A tyrosine on a short helix sat in the middle of the binding site, flanked by a glutamine, a leucine and a tryptophan on a nearby loop. This surface belonged to the target, a DUF4352 domain-containing protein from Paenibacillaceae, and the binder was a nanobody (VHH).

Target sequence: MPYSTTSIESVMLGHAGFQLTFANMELQKDPNAVIVKANITNSGNNEEAISSQYFILASGLKEAAPNVSYMSEPNKQGCLWTWKRLKPGETCTIILRYQLEPDASSYDFNYLYRQQAKLIKRFEFE

Starting nanobody: EVQLVESGGGLVQPGGSLRLSCAASGYTGSIDIMGWYRQAPGKGREFVAAINYNRFTNYADSVKGRFTISRDNSKNTVYLQMNSLRAEDTAVYYCAALDLGYPSRIYWGQGTQVTVSS

Structure prediction before any mutation:
């Protein structure tokens, strides 16, 4: 049975002690967009607010925040349209759509909140 | 008591330009996300543009390439440069600000009218 890569990547989000765990991360290429999907869990001890706007996808010299217009439509919405408060242990599925060219060999999925920058995952393709 | 004060709306001919401003007063520190929504007569409020603290931007497809959002973090002020205006841009434009602190808060301005008419 192939192992689904459950990468457990924790990100300190703005407030001391808040950690976000990512599982089942995948990147889908559409003709004019890139979509990142994941299950996120607040693995810290406090309820914290989180915004999709701080999840920055980079490819070469280009970077983008998620396109919230696309994420507001019913078929494109995850639990984190613009922002959400997550209780400790709460899990939800995010679907983040980026206006980036789908032809790159790699994409860096980052959290960039004020002075905090963390690489969550590099997606690599042949 | 945080208040958002919008300015810069008005009447303009098609193809013209306007610059909207929105300043937050009564807030200490920097606001996480600032942006603009609009509401045309008979329609719901729709997203126009947003900019986060690190100046990453997001635009509705209908305004991309014509509108530019920017911010001054030291003044908690957001600007919307609107070029190549069209009749479909006619709406009340609302400033919005999102503070992701604990607790998180959303602030709305009272709106400024933009009318594009020949």
């Amino acid at each position: 049975m192939p192992y689904s890569t459950t990468s457990i990547e924790s990100v300190m989000l703005g407030h001391a002690g808040f950690q976000l765990t990512f599982a089942n991360m995948e990147l889908q290429k559409d003709p004019n967009a890139v979509i990142v999907k994941a299950n996120i869990t607040n693995s810290g001890n406090n309820e914290e607010a989180i915004s999709s706007q701080y999840f920055i996808l980079a490819s070469g010299l280009k970077e983008a925040a998620p396109n919230v217009s696309y994420m507001s439509e019913p078929n494109k919405q995850g639990c984190l349209w613009t922002w959400k408060r997550l209780k400790p242990g709460e899990t939800c599925t995010i679907i983040l759509r980026y206006q980036l060219e789908p032809d790159a060999s790699s994409y860096d999925f980052n959290y960039l909140y004020r002075q905090q920058a963390k690489l969550i995952k590099r997606f690599e393709f042949e | 008591e945080v208040q958002l004060v919008e300015s810069g709306g008005g009447l303009v001919q098609p193809g013209g330009s306007l610059r909207l401003s929105c300043a937050a007063s009564g807030y200490t520190g920097s606001i996480d996300i600032m942006g603009w929504y609009r509401q045309a007569p008979g329609k719901g409020r729709e997203f126009v543009a947003a900019i986060n603290y690190n100046r990453f931007t997001n635009y509705a497809d209908s305004v991309k390439g014509r509108f530019t959002i920017s911010r001054d973090n030291s003044k908690n002020t957001v600007y919307l440069q609107m070029n190549s205006l069209r009749a479909e841009d006619t709406a009340v434009y609302y400033c919005a600000a999102l503070d992701l602190g604990y607790p998180s808060r959303i602030y709305w301005g009272q709106g400024t009218q933009v009318t594009v008419s020949s």

All structures and binding effects described here were computed by a model, and none was measured in an experiment. Residues are numbered sequentially along each chain, without an antibody numbering scheme.

At the start, the central tyrosine, target Tyr54, was met by all three binding loops of the nanobody: Asp32 and Ile33 of CDR1, Asn52 of CDR2 and Leu100 of CDR3. CDR2 also reached target Leu112 and the loop around Val68, while CDR3 rested on target Trp83. Each candidate was made from the template, meaning the best design so far, and compared with it.

The first candidate, L98F/G101K, changed CDR3, where Leu98 lay against target Trp83 and Gly101 had no steady partner. It was less likely to bind, by the model. No reliable pose emerged, so there were no new contacts to read. A rigid phenyl ring may have fitted poorly, or the loop may have needed the flexibility of glycine, but the two effects could not be separated.

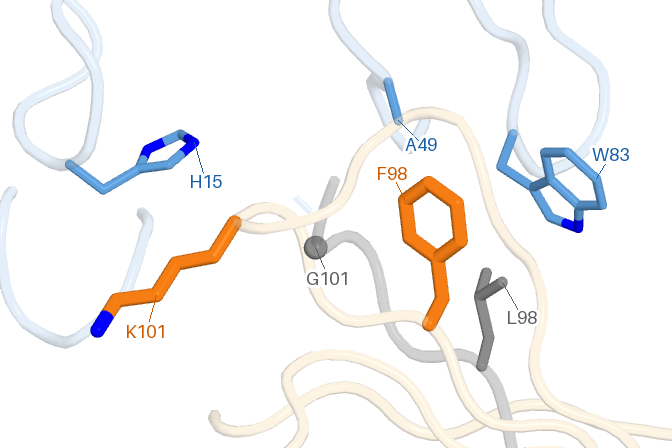
L98F/G101K, with old side chains in gray, new ones in orange, and target His15, Ala49 and Trp83 in blue. In every panel, a dashed line is a polar contact in that particular model; only those that persist from model to model count as bonds in the text.

N52L replaced a CDR2 asparagine that hydrogen-bonded to the backbone of target Gln53 and touched Tyr54. This candidate was predicted to bind more tightly and became the template. The pose shifted, and Leu52 lay against target Tyr54 and Leu112. Binder Phe47 gained contact with target Trp81, and binder Tyr53 with target Leu112 and Gln115, while CDR1 gave up hydrogen bonds to target Tyr54, Tyr113 and Arg114. Covering a nonpolar patch with a nonpolar side chain apparently outweighed those polar losses.

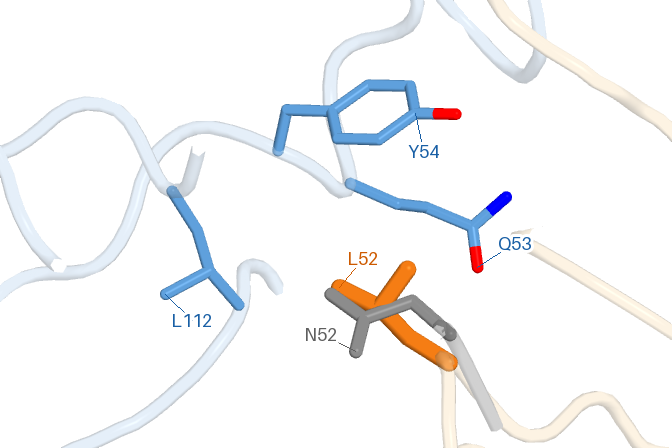
N52L beside target Gln53, Tyr54 and Leu112.

L52T put threonine in place of the leucine that now bridged target Tyr54 and Leu112. The predicted effect was negative, and the model could not place the nanobody with confidence. Threonine, being shorter, polar and branched close to the backbone, probably could not cover the same patch.

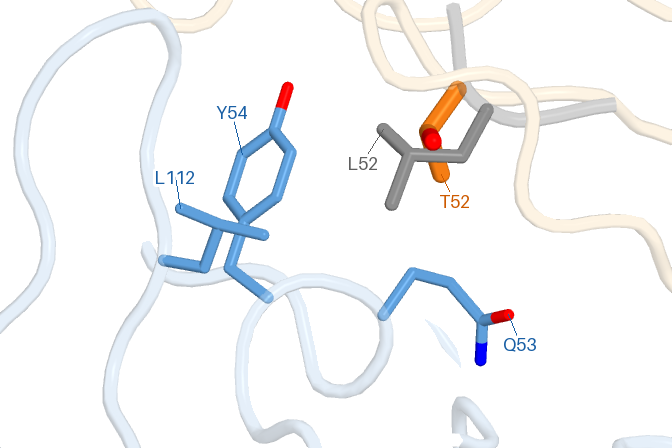
L52T with target Gln53, Tyr54 and Leu112.

I33A/L52N shortened binder Ile33, which touched target Gln53 and Tyr54, and exchanged Leu52, on target Tyr54 and Leu112, for the original asparagine. By the model, this candidate was far less likely to bind. It gave no dependable pose. Because the drop was larger than the earlier gain from N52L, the alanine probably added a cost of its own, perhaps by stripping more nonpolar surface from around the target helix.

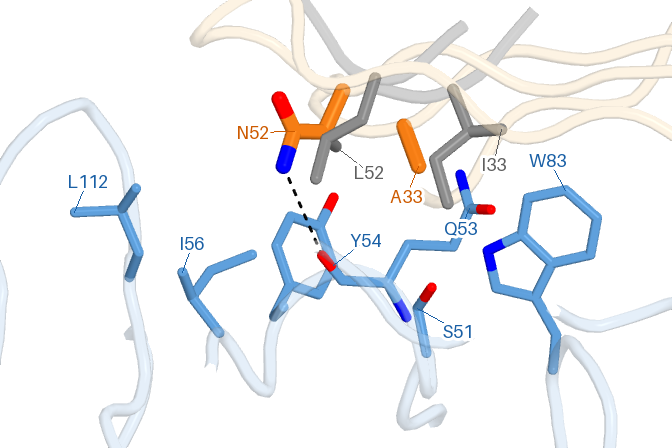
I33A/L52N among target residues including Gln53, Tyr54 and Leu112.

P103Y introduced an aromatic ring at a CDR3 proline that made no lasting contact with the target. Predicted binding was essentially unchanged, and the template kept its proline. The tyrosine found no partner either, which probably explained why so large a chemical change mattered so little.

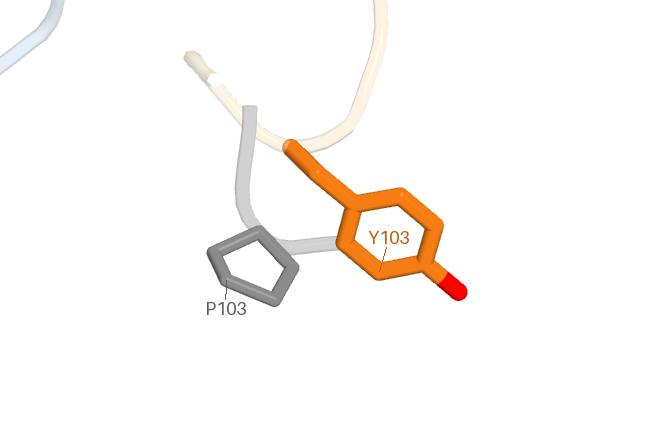
P103Y, with the old binder laid onto the new pose and no target residue near enough to draw.

L52V/N58M altered two CDR2 residues. Leu52 touched target Tyr54 and Leu112, while Asn58 hydrogen-bonded to the backbone of target Pro66 and Val68 and leaned on Val68. The predicted effect was strongly negative, with no trustworthy structure to inspect. Valine has less reach than leucine, and methionine cannot reproduce the hydrogen bonds of an amide, so either mutation or both could have been responsible.

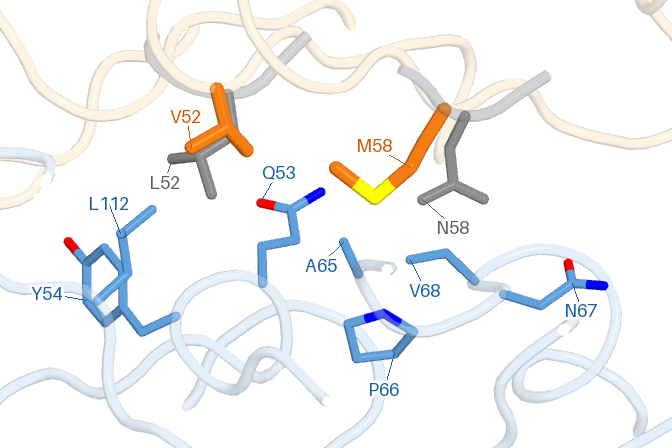
L52V/N58M with target residues including Tyr54, Pro66, Val68 and Leu112.

D32P removed a CDR1 aspartate that both hydrogen-bonded to target Tyr54 and rested against it. The model rated this candidate less likely to bind and did not settle on a pose. Proline has no polar side chain and restricts the backbone, so it may have cost the hydrogen bond, bent the loop, or both.

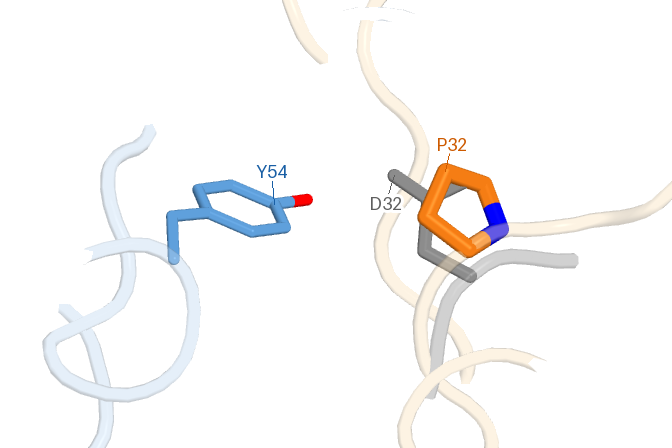
D32P next to target Tyr54.

Y102R swapped a CDR3 tyrosine, which lay against target His15 in the template, for arginine. The predicted effect was neutral, and the mutation was not kept. Arginine touched the same histidine, suggesting that a long side chain could serve here about as well as a ring.

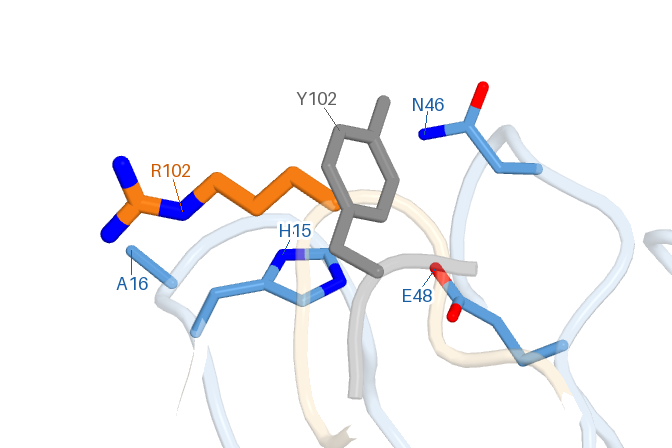
Y102R near target His15, Ala16, Asn46 and Glu48.

I106V trimmed one carbon from a CDR3 isoleucine in contact with target Trp83. The candidate was about as likely to bind as the template, by the model, so the isoleucine stayed. Valine still reached the tryptophan, and the missing carbon seemed to have contributed little.

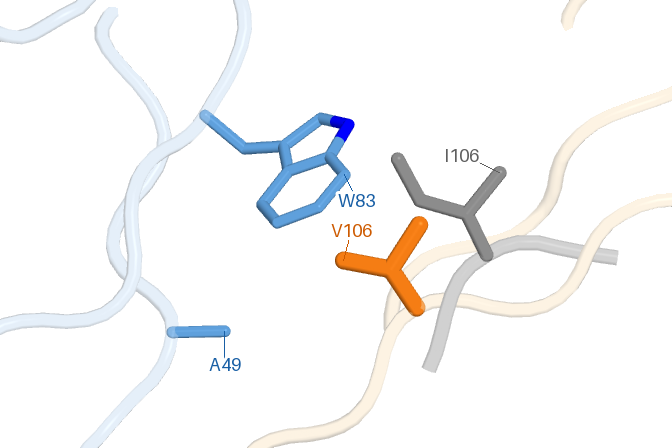
I106V with target Ala49 and Trp83.

S104P changed a CDR3 serine that sat against target Ala49 in the template. Binding was predicted to be weaker. Proline touched Ala49 too, so the contacts did not explain the loss. One possibility was that its ring, which removes the backbone NH and limits rotation, suited a loop running beside a target strand less well.

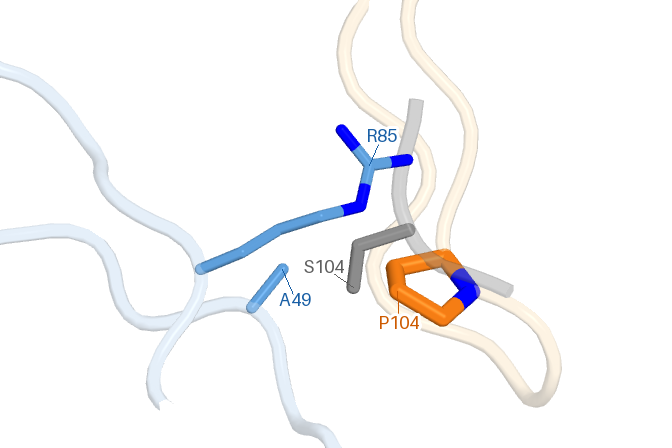
S104P beside target Ala49 and Arg85.

I33P placed proline in CDR1, where isoleucine touched target Gln53 and Tyr54. The predicted effect was negative. Proline kept those partners and added target Ser51, and new backbone hydrogen bonds joined binder Asp32 to target Tyr54 and binder Leu100 to target Arg114. However, Asp32 no longer rested against Tyr54, and binder Phe56 left target Leu112. The rearrangement may have cost more in fit than the added contacts returned.

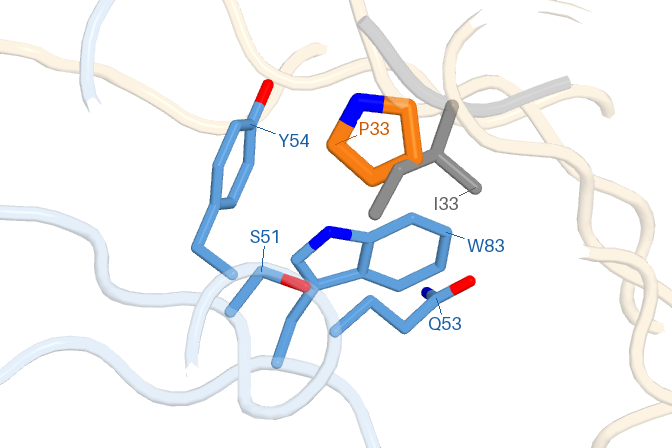
I33P with target Ser51, Gln53, Tyr54 and Trp83.

L98M exchanged the CDR3 leucine on target Trp83 for methionine. This candidate was predicted to bind far more tightly and became the template, now carrying N52L/L98M. Met98 retained the tryptophan and also reached target Ala49, Ile50, Ser51 and Tyr54, while binder Leu100 gained contact with target Tyr113. Methionine is unbranched and flexible, which probably let it follow a surface that leucine could not reach. The earlier result with phenylalanine was consistent with a need for that shape, although G101K had accompanied it.

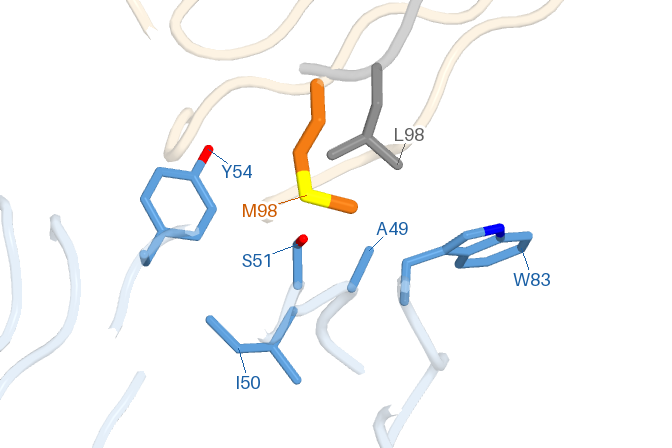
L98M among target Ala49, Ile50, Ser51, Tyr54 and Trp83.

A50D put a carboxylate on a CDR2 alanine that only grazed target Gln53. The model made this candidate much less likely to bind. Asp50 formed a hydrogen bond to Gln53, but a main-chain hydrogen bond between binder Ser104 and target Ala49 disappeared. A charged group must shed water to enter an interface, and a neutral glutamine was probably too little compensation.

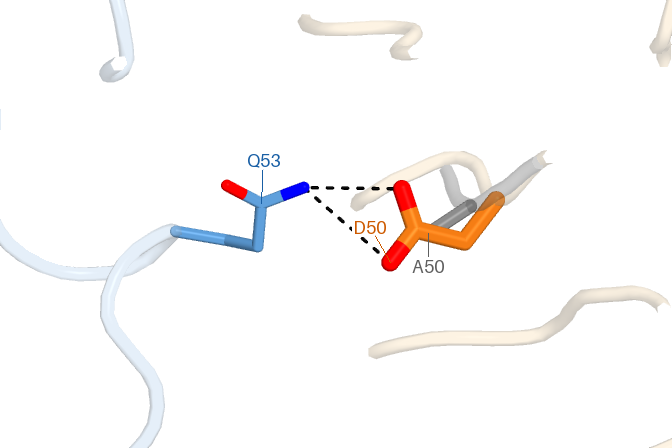
A50D next to target Gln53.

F56V/Y59K changed two aromatic residues of CDR2. Phe56 spread over target Ile56, Glu63, Ala64 and Ala65, whereas Tyr59 merely brushed target Ser69. The pair was predicted to bind far more weakly. Valine no longer reached Ala64, and lysine had no stable partner. Binder Arg55, Asn58 and Asp61 picked up contacts, but binder Phe47 left target Trp81, and hydrogen bonds to the backbone of target Val68 and Gln115 were lost. Removing the broad phenyl ring was a plausible cause, though neither mutation was tested alone.

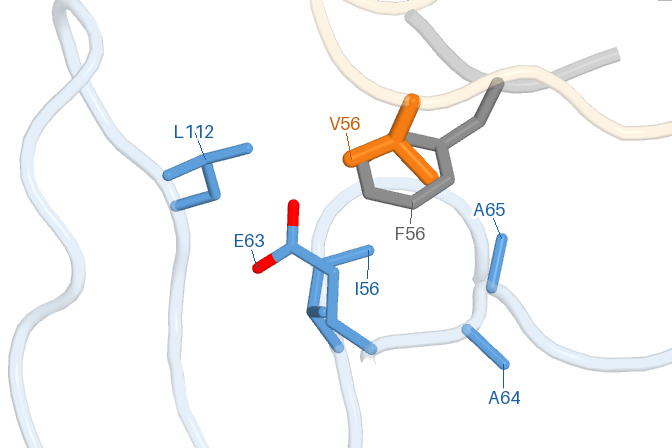
F56V with target Ile56, Glu63, Ala64, Ala65 and Leu112.

D32I substituted a nonpolar side chain for the CDR1 aspartate that touched and hydrogen-bonded to target Tyr54. Its predicted effect was negative. Isoleucine still lay against the tyrosine but made no hydrogen bond, and binder Leu52 lost its contact with the same residue. Together with D32P, this suggested that the position needed a polar partner for Tyr54, even though nearby position 52 favored a nonpolar one.

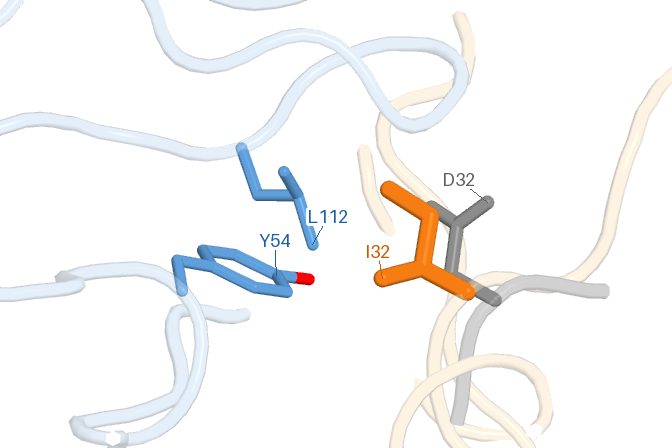
D32I beside target Tyr54 and Leu112.

I33L/I106R replaced two binder isoleucines: Ile33, which in this template touched target Tyr54, and Ile106, which lay on target Trp83. The candidate was more likely to bind, by the model, and both mutations passed into the template. Leu33 rested against target Gln53, and Arg106 stayed on Trp83. Arginine can lay its positive charge over an aromatic ring, and the different branching of leucine may have eased the fit beside the helix. Neither mutation could be credited individually.

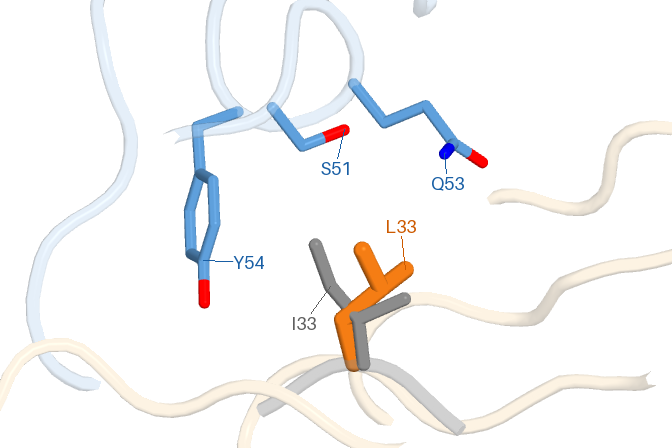
I33L with target Ser51, Gln53 and Tyr54.

L33I/N58W restored isoleucine where binder Leu33 touched target Gln53, and put tryptophan in place of binder Asn58, which hydrogen-bonded to the backbone of target Pro66 and Val68. This candidate was predicted to bind more weakly. Ile33 touched target Gln53 and Tyr54, while Trp58 lay against target Gln53, Ala65 and Val68 and kept the bond to Pro66 but not to Val68. Elsewhere, binder Leu52 lost target Tyr54, and binder Tyr53 lost its hold on target Arg114. The bulky indole may have displaced CDR2, although the reversion at position 33 may also have contributed.

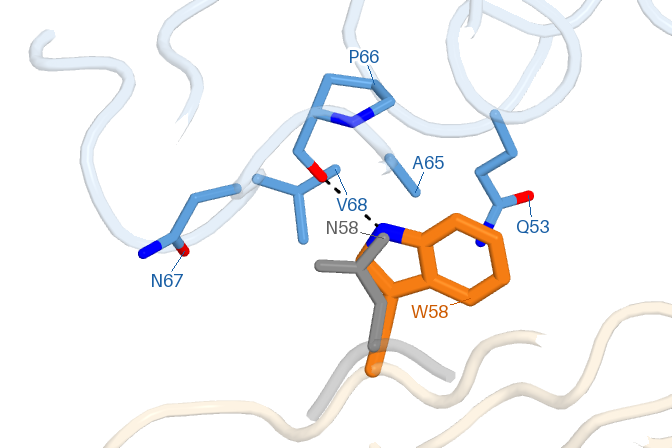
N58W near target Gln53, Ala65, Pro66, Asn67 and Val68.

The best design overall therefore carried I33L/N52L/L98M/I106R. It was predicted to bind far more tightly than the starting nanobody, and the model was confident of its interface.

Final nanobody: EVQLVESGGGLVQPGGSLRLSCAASGYTGSIDLMGWYRQAPGKGREFVAAILYNRFTNYADSVKGRFTISRDNSKNTVYLQMNSLRAEDTAVYYCAAMDLGYPSRRYWGQGTQVTVSS

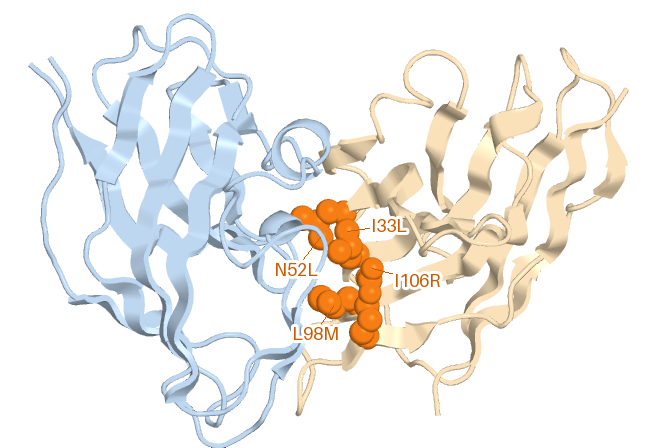
The whole final complex, with the target in pale blue, the binder in pale orange and the side chains that differ from the start as orange spheres.

Taken together, the predictions favored a binder that surrounded target Tyr54 with well-shaped nonpolar side chains while still offering it a hydrogen bond. The clearest evidence came from single mutations: leucine at binder position 52 bridged target Tyr54 and Leu112, methionine at 98 reached from target Ala49 to Tyr54, and aspartate at 32 did better than either replacement. Paired mutations gave less direct support for leucine at 33 with arginine at 106, the latter on target Trp83, for an aromatic ring at 56 over target Ile56 and Glu63 to Ala65, and for asparagine at 58 to bond with the target backbone. Binder positions 102 and 103 tolerated the substitutions tried, as 106 did valine.

The predictions disfavored short or polar side chains at binder position 52, a negative charge at 50, and proline at 32, 33 or 104. Shrinking 33 or 56 and enlarging 58 also appeared only in candidates that fared worse. Added contacts alone were a poor guide, since several disfavored candidates gained some. What the predictions rewarded most clearly was a closer nonpolar fit around the central tyrosine, from side chains long and flexible enough to reach it and its neighbors.